The target is an SCP-2 sterol transfer family protein from Microscilla, possibly a single domain of it.

Target sequence: MEEKDVTPTQIFDTLAIRFREAKALEHKIDSNLHFTLTDQTKGNYLYTVKVQNGKLEVKTGHHNKPTCTVRTKAQTYVDVNLGKTKPQMAIMLGKIKVSNLPEMFLFAQLFEKFTLDYVK

Starting nanobody, numbered sequentially along the chain: QVQLQESGGGLVQAGGSLRLSCAASGHGVRIDVMGWFRQAPGKEREFVGAIDLDTGSTSYADSVKDRFTISRDNAKNTVYLEMNNLKPEDTAVYYCAAIALRLYGEDLPLPTLYWGQGTQVTVSS

A model of the two together, with the target as the first chain:
């Protein structure tokens, strides 16, 4: 798998094996994030990621009441996860729209960083 | 908490130049990214440019690229917006913005977006 072939689907499909259960329990995380990742060619990627009581739940589509919403282009999200784009810079430029900035960054720390090694 | 103080605004003729400053202060924070925005009367606030304070990397809106330059003075915790070849359509209130990371707490940063009060730039034809 090369970096140019990474999709949002692969990033979300690997969340379970990257999840830091102990960290989520330690900080008593109770969050429900809605992701909207736009792609004019492939259509939008919609995900809900819920973390509660140290348990992770990842579903396509938007479910339940969100505690944080994230909207960005699919490629921008991939670039952030590959370390090619600094998320704070993307937010400043308006490329990532987030309803709860501290929660988004807290969420990111609940997972080991994505790498190509996670994709078979 | 972070405080941002803009200065350097004023009235300038079209084709002229102006330099804005934004001084940042705050206890228990590290300032990570700073940017400039502007808002003309009756319009939504728009992005002008930003600088990554760790790397010095800059990014600009297309409308100001090659005319505006962002620089930094880390000793003064200050960023600058050097505006050249000013046009009447550059007339706006210019705002400084910063994303700062709180240094309190063990292993969970709390990034927050801060805004200055703005400084008026008026470009006459």

Every structure and binding outcome here is computed, and none has been measured.

The first candidate carries two mutations in the binder's CDR3, p.Leu110Ile and p.Thr112His. Leu110 rests against the target's Pro102, while Thr112 only grazes the target's Leu101. Built from the starting design, this variant is predicted to be the stronger binder, and it becomes the current lead.

Ile110 keeps Pro102 and also reaches the target's Leu106, and His112 settles against Pro102. Elsewhere, the binder's Ala50 picks up the target's Met92, while its Pro111 loses the target's Leu101. Fuller coverage of the nonpolar helical surface around Pro102 is a plausible explanation, but the mutations arrive together, so neither can take the credit alone.

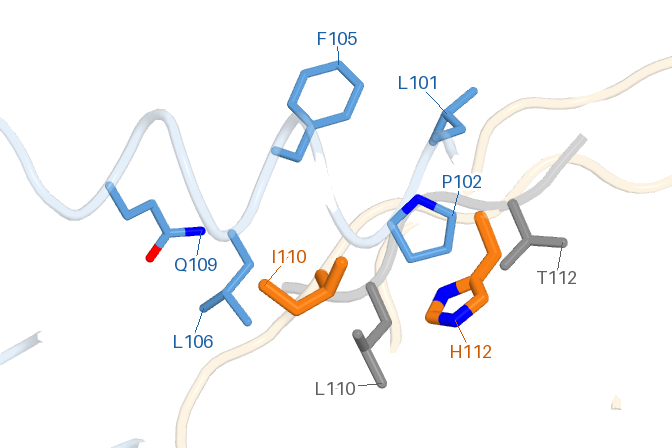
p.Leu110Ile and p.Thr112His beside the target's Leu101, Pro102, Phe105, Leu106 and Gln109, with old side chains in gray, new ones in orange and target residues in blue. Only one of the repeated predictions is pictured each time, with dashes for its possible hydrogen bonds; the description keeps to bonds found in a majority of the models.

Next is p.Ala100Leu, at a CDR3 position with no consistent target contact. In this variant, predicted recognition of the target is intact but no better, so the lead stays as it is.

Leucine finds no steady partner either. Other binder residues make new contacts, Tyr104 with the target's His27 and Leu106, and Ile110 with its Phe105, without a net benefit. Extra hydrophobic bulk probably has little to offer where it does not meet the target.

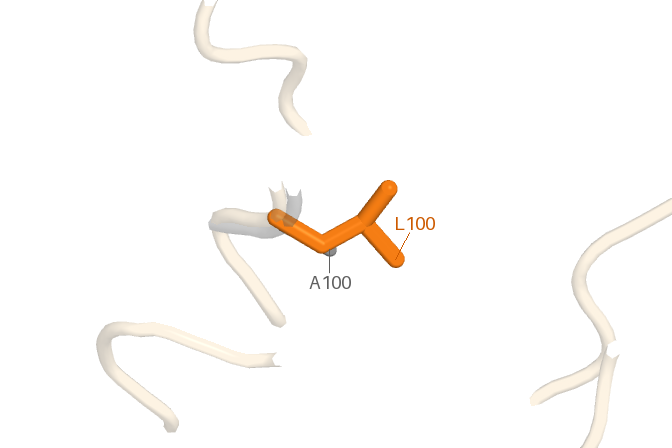
p.Ala100Leu, with no target residue near enough to be drawn.

The mutation p.Ile110Thr revisits the CDR3 residue lying against the target's Pro102 and Leu106. In this model, it appears to leave the nanobody no better or worse at binding, and Ile110 is retained.

Threonine touches the same residues, while the binder's Asp107 gains packing with the target's His27 and its Pro111 recovers the target's Leu101. Threonine and isoleucine both branch at the beta carbon, so that shape may matter more here than a fully nonpolar side chain.

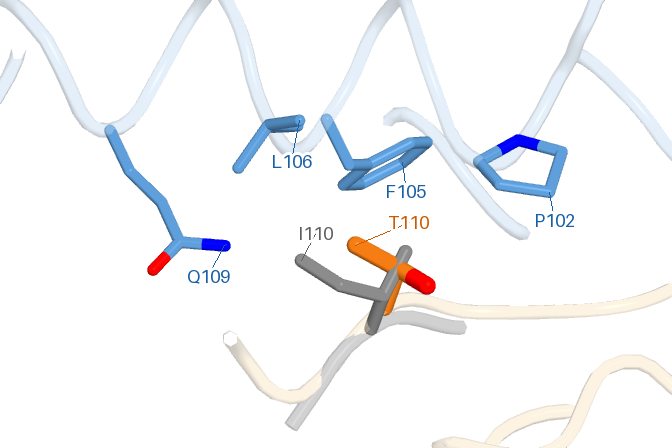
p.Ile110Thr with the target's Pro102, Phe105, Leu106 and Gln109.

One position along CDR3, p.Pro111Ala replaces a proline that sits against the target's Phe105. The prediction places this candidate above the current lead, and Ala111 is carried forward.

Alanine contacts both Phe105 and Leu101 of the target, and the binder's Pro109 now packs against the target's Gln109. Proline's ring restricts the backbone, so removing it may let this stretch of loop fit the helical surface more closely.

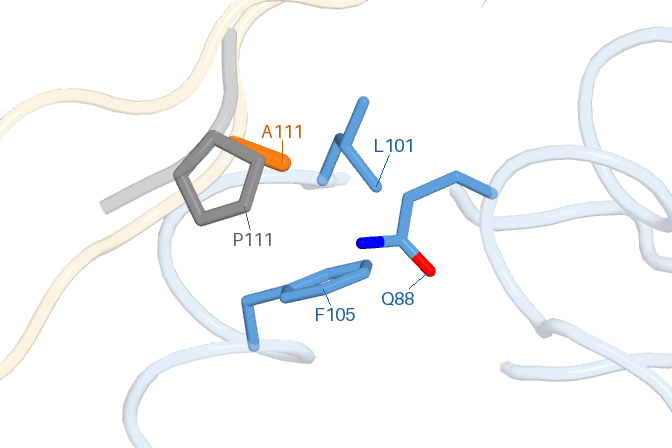
p.Pro111Ala with the target's Gln88, Leu101 and Phe105.

The following candidate is p.Leu108Ile, at a CDR3 leucine that touches the target's His27, Leu106 and Gln109. Made from the updated lead, it is expected to be neither a stronger nor a weaker binder, so Leu108 stays.

Isoleucine preserves those contacts and adds the target's Lys23. The two side chains have the same size and similar hydrophobicity, and this site seems to accept either branching pattern.

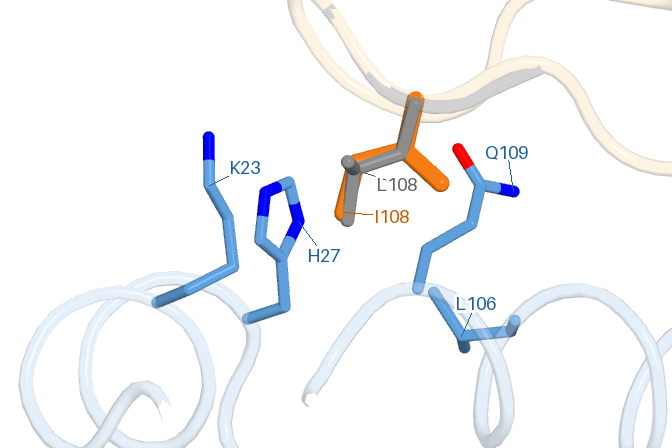
p.Leu108Ile with the target's Lys23, His27, Leu106 and Gln109.

With p.Glu106Asp, a CDR3 glutamate lying close to the target's like-charged Glu26 is shortened by one carbon. Modelled recognition of the target is essentially unchanged, and the mutation is not kept.

Asp106 has no consistent target contact, so the close approach of negative charges disappears, and the binder's Ile110 picks up the target's Phe105. The repulsion may have cost little to begin with, since flexible charged side chains can often turn toward water.

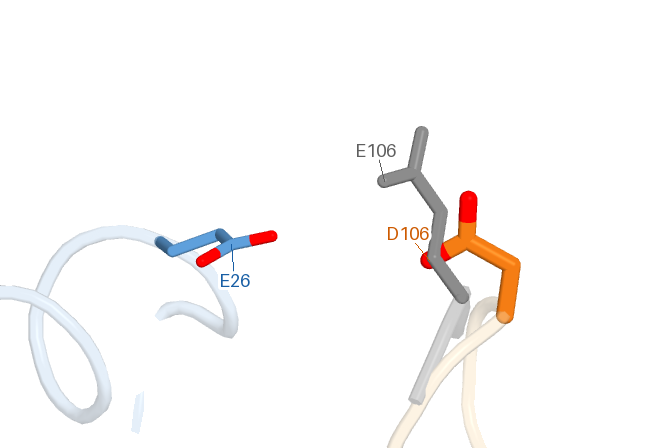
p.Glu106Asp with the target's Glu26.

Another candidate combines p.Met34Ala in CDR1 with p.Asp52Val in CDR2. Met34 makes only glancing contact with the target's Met92, whereas Asp52 packs against Lys86, in a target loop, and forms a salt bridge with it. In this model, the pair appears to leave the nanobody worse at binding, and both are dropped.

Ala34 still just brushes Met92. Val52 touches Lys86, as the binder's Val33 now does, but cannot pair with its charge. The binder also loses the Asp54 salt bridge to Lys86 and the Ser59 contact with the target's Leu93. A nonpolar group beside the lysine may be unfavorable, or shrinking Met34, which usually points into the nanobody core, may unsettle the loops. This candidate cannot separate the two.

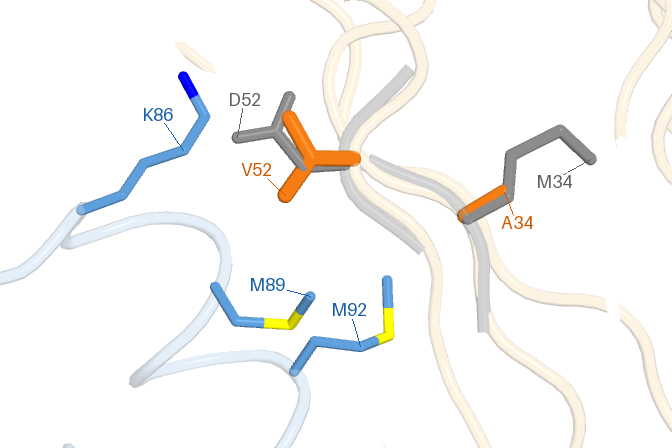
p.Asp52Val and p.Met34Ala with the target's Lys86, Met89 and Met92.

Also in CDR2, p.Ser59Tyr puts an aromatic ring in place of a serine that touches the target's Leu93. Its predicted binding comes out level with the current lead, which keeps Ser59.

Tyrosine spans the target's Met89 and Leu93, while the binder's Asp52 loses its packing against Lys86. There appears to be room for a large residue here, though the added contact may be offset by the shift nearby.

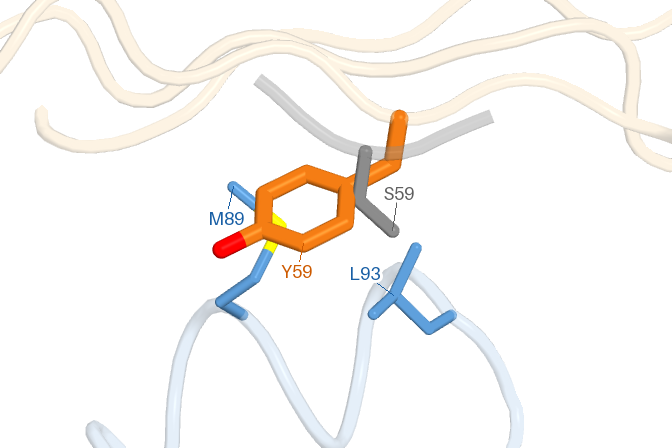
p.Ser59Tyr with the target's Met89 and Leu93.

In CDR1, p.Val33Thr exchanges a methyl for a hydroxyl on a residue nestled against the target's Gln88, Met89 and Met92. Compared with its parent, this variant is predicted to bind neither more nor less strongly, and Val33 remains.

Threonine holds on to the methionines but loses Gln88, and the binder's Asp52 gains contact with Met89. Its nearly identical shape probably preserves the packing that matters.

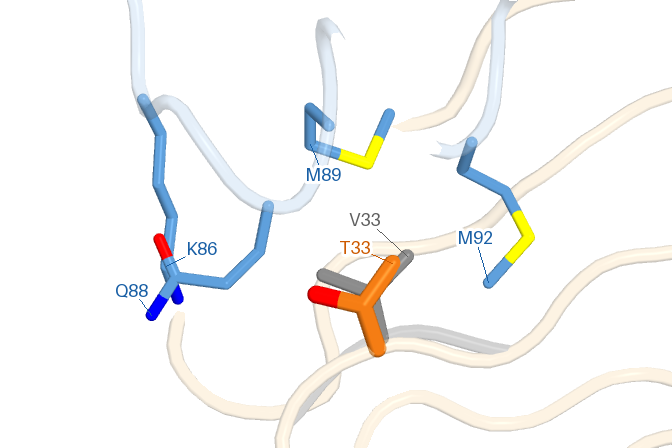
p.Val33Thr with the target's Lys86, Gln88, Met89 and Met92.

Back in CDR3, p.His112Val replaces the histidine resting on the target's Pro102. Computed recognition of the target holds steady, and the lead keeps His112.

Valine only skims the target's Leu101 and Pro102. Giving up the histidine's packing at no evident cost suggests that position 112 contributes little in this lead. It also hints that p.Leu110Ile mattered more in the first candidate, although that mutation is not tested alone.

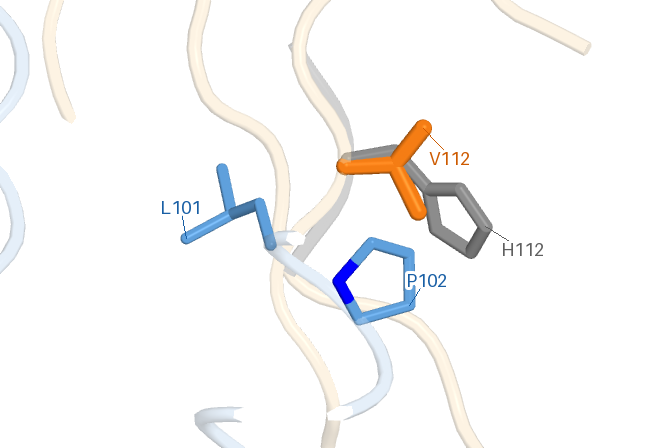
p.His112Val with the target's Leu101 and Pro102.

The CDR2 mutation p.Ala50Phe enlarges a residue in contact with the target's Met89 and Met92. In this model, it appears to leave the nanobody far worse at binding, and it is discarded.

Phenylalanine touches Met89 and Leu93 but no longer Met92. Around it, the binder loses the Asp32 salt bridge to Lys86, the Val33 contact with Met89 and the Ser59 contact with Leu93. New packing of Asp52 on Met89 and of Ile110 on Phe105 does not compensate. The likely cause is crowding: alanine leaves room for the target's methionines, whereas a rigid ring would push that helix away from its neighbors on the binder.

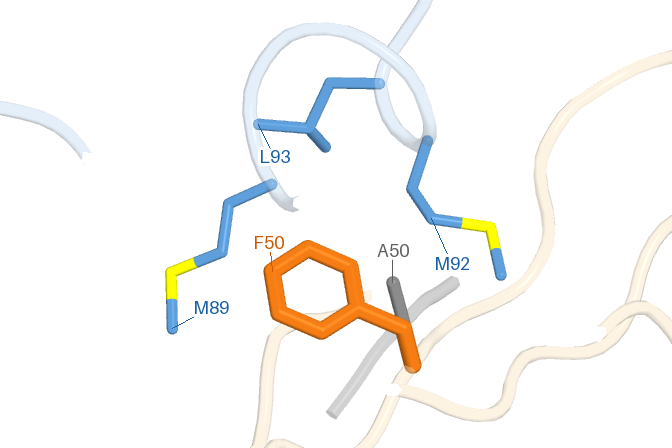
p.Ala50Phe with the target's Met89, Met92 and Leu93.

With p.Pro109Leu, the change falls on a CDR3 proline that packs against the target's Gln109 and hydrogen bonds to it through the backbone. The prediction puts this candidate above the current lead, so it takes over.

Leu109 keeps the backbone hydrogen bond but loses the packing, and the binder's Asp54 loses its salt bridge to Lys86. The contacts therefore do not explain the gain. As at position 111, releasing a proline's constraint might help the loop settle.

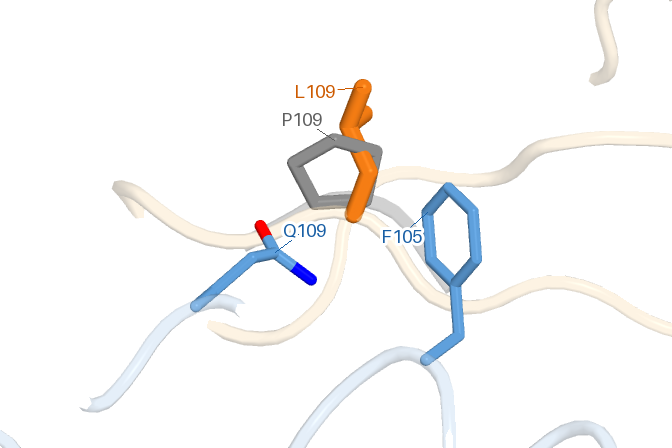
p.Pro109Leu with the target's Phe105 and Gln109.

Next, p.Asp52Asn neutralizes the CDR2 aspartate that packs against the target's Lys86 and forms a salt bridge with it. Built on the new lead, this variant is predicted to be neither the stronger nor the weaker binder, and Asp52 is kept.

Asparagine gives up the salt bridge but touches Lys86 and Met89, and the binder's Val33 also reaches Lys86. A charge at position 52 thus seems dispensable. The earlier setback with valine more likely reflects lost polarity, a different shape or the accompanying p.Met34Ala.

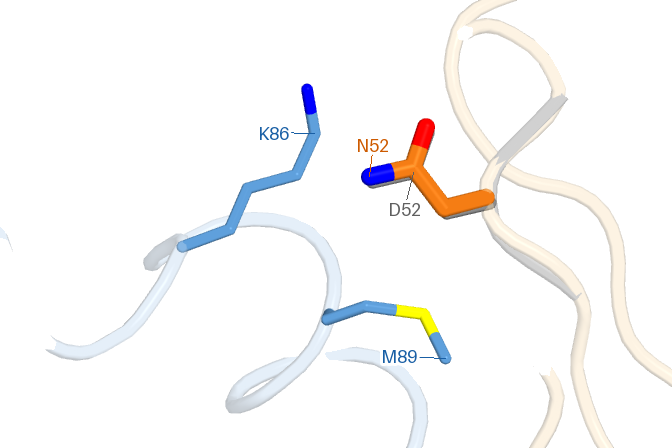
p.Asp52Asn with the target's Lys86 and Met89.

The mutation p.Ala111Ile adds bulk to the CDR3 alanine lying against the target's Leu101 and Phe105. Predicted recognition of the target is preserved without improving, so Ala111 stays.

Isoleucine retains both partners and extends to the target's Gln88. The binder's Asp107 gains packing with Lys23 and its Leu109 with Phe105, but its Ile99 loses the target's Leu101. Similar outcomes for alanine and isoleucine suggest that the earlier gain came from removing proline more than from side chain size.

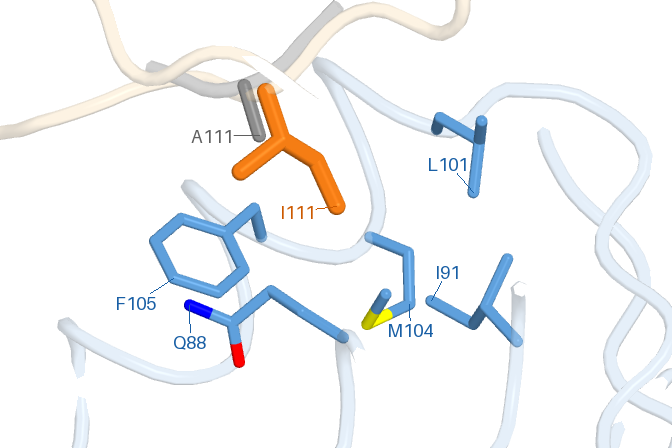
p.Ala111Ile with the target's Gln88, Ile91, Leu101, Met104 and Phe105.

In p.Asp107Ser, the CDR3 aspartate being replaced forms a salt bridge with the target's Lys23 and a hydrogen bond with His27, while sitting near the like-charged Glu26. In this model, the mutation appears to leave binding no better or worse, and it is not adopted.

Serine hydrogen bonds to Lys23 in place of those interactions. The binder's Asp54 regains its salt bridge to Lys86, its Glu106 moves up against Glu26, and its Leu108 loses Lys23. On this mixed-charge patch, lost attraction and relieved repulsion may roughly cancel.

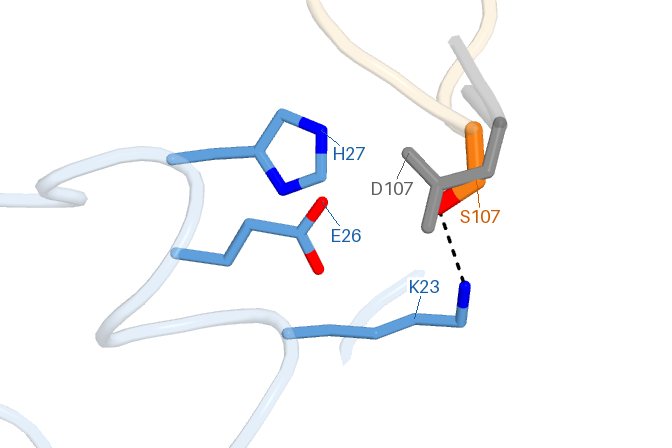
p.Asp107Ser with the target's Lys23, Glu26 and His27.

The best design overall carries p.Pro109Leu, p.Leu110Ile, p.Pro111Ala and p.Thr112His, all in CDR3. It is predicted to bind far better than the starting nanobody, and its interface is modelled with confidence.

Final sequence: QVQLQESGGGLVQAGGSLRLSCAASGHGVRIDVMGWFRQAPGKEREFVGAIDLDTGSTSYADSVKDRFTISRDNAKNTVYLEMNNLKPEDTAVYYCAAIALRLYGEDLLIAHLYWGQGTQVTVSS

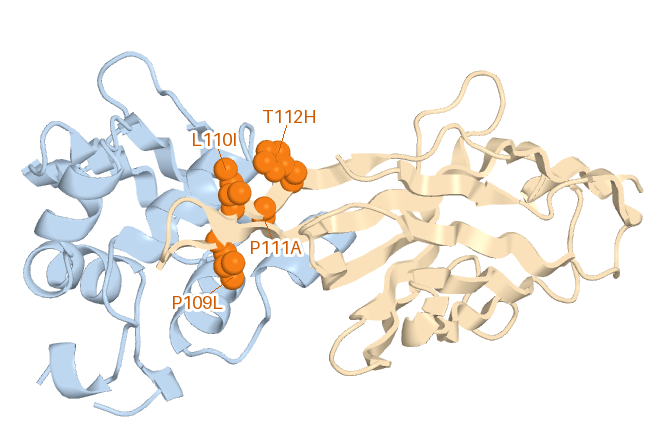
The final complex, with the target in pale blue, the binder in pale orange and side chains that differ from the start as orange spheres.

For this target, the predictions favor close nonpolar packing on two helical patches. The target's Met89, Ile91, Met92 and Leu93 are covered by the binder's Val33, Ala50, Ser59, Ala97 and Ile99, together with framework residues Phe37 and Phe47. Position 50 is best kept small, position 33 accepts valine or threonine, and position 59 has room for tyrosine.

The target's Leu101, Pro102, Phe105 and Leu106 are met by CDR3. Here the predictions favor leucine or isoleucine at 108, isoleucine or threonine at 110, and replacing the prolines, with leucine at 109 and alanine or isoleucine at 111. The backbone of binder residue 109 hydrogen bonds to the target's Gln109, while position 112 appears forgiving.

Polar partners complete the interface, with the binder's Asp32 and Asp52 at the target's Lys86 and its Asp107 at Lys23 and His27, although a neutral polar residue serves about as well at 52 or 107. The changes to avoid, on these predictions, are a bulky ring at 50, the combination of Ala34 with Val52, and a return to proline at 109 or 111.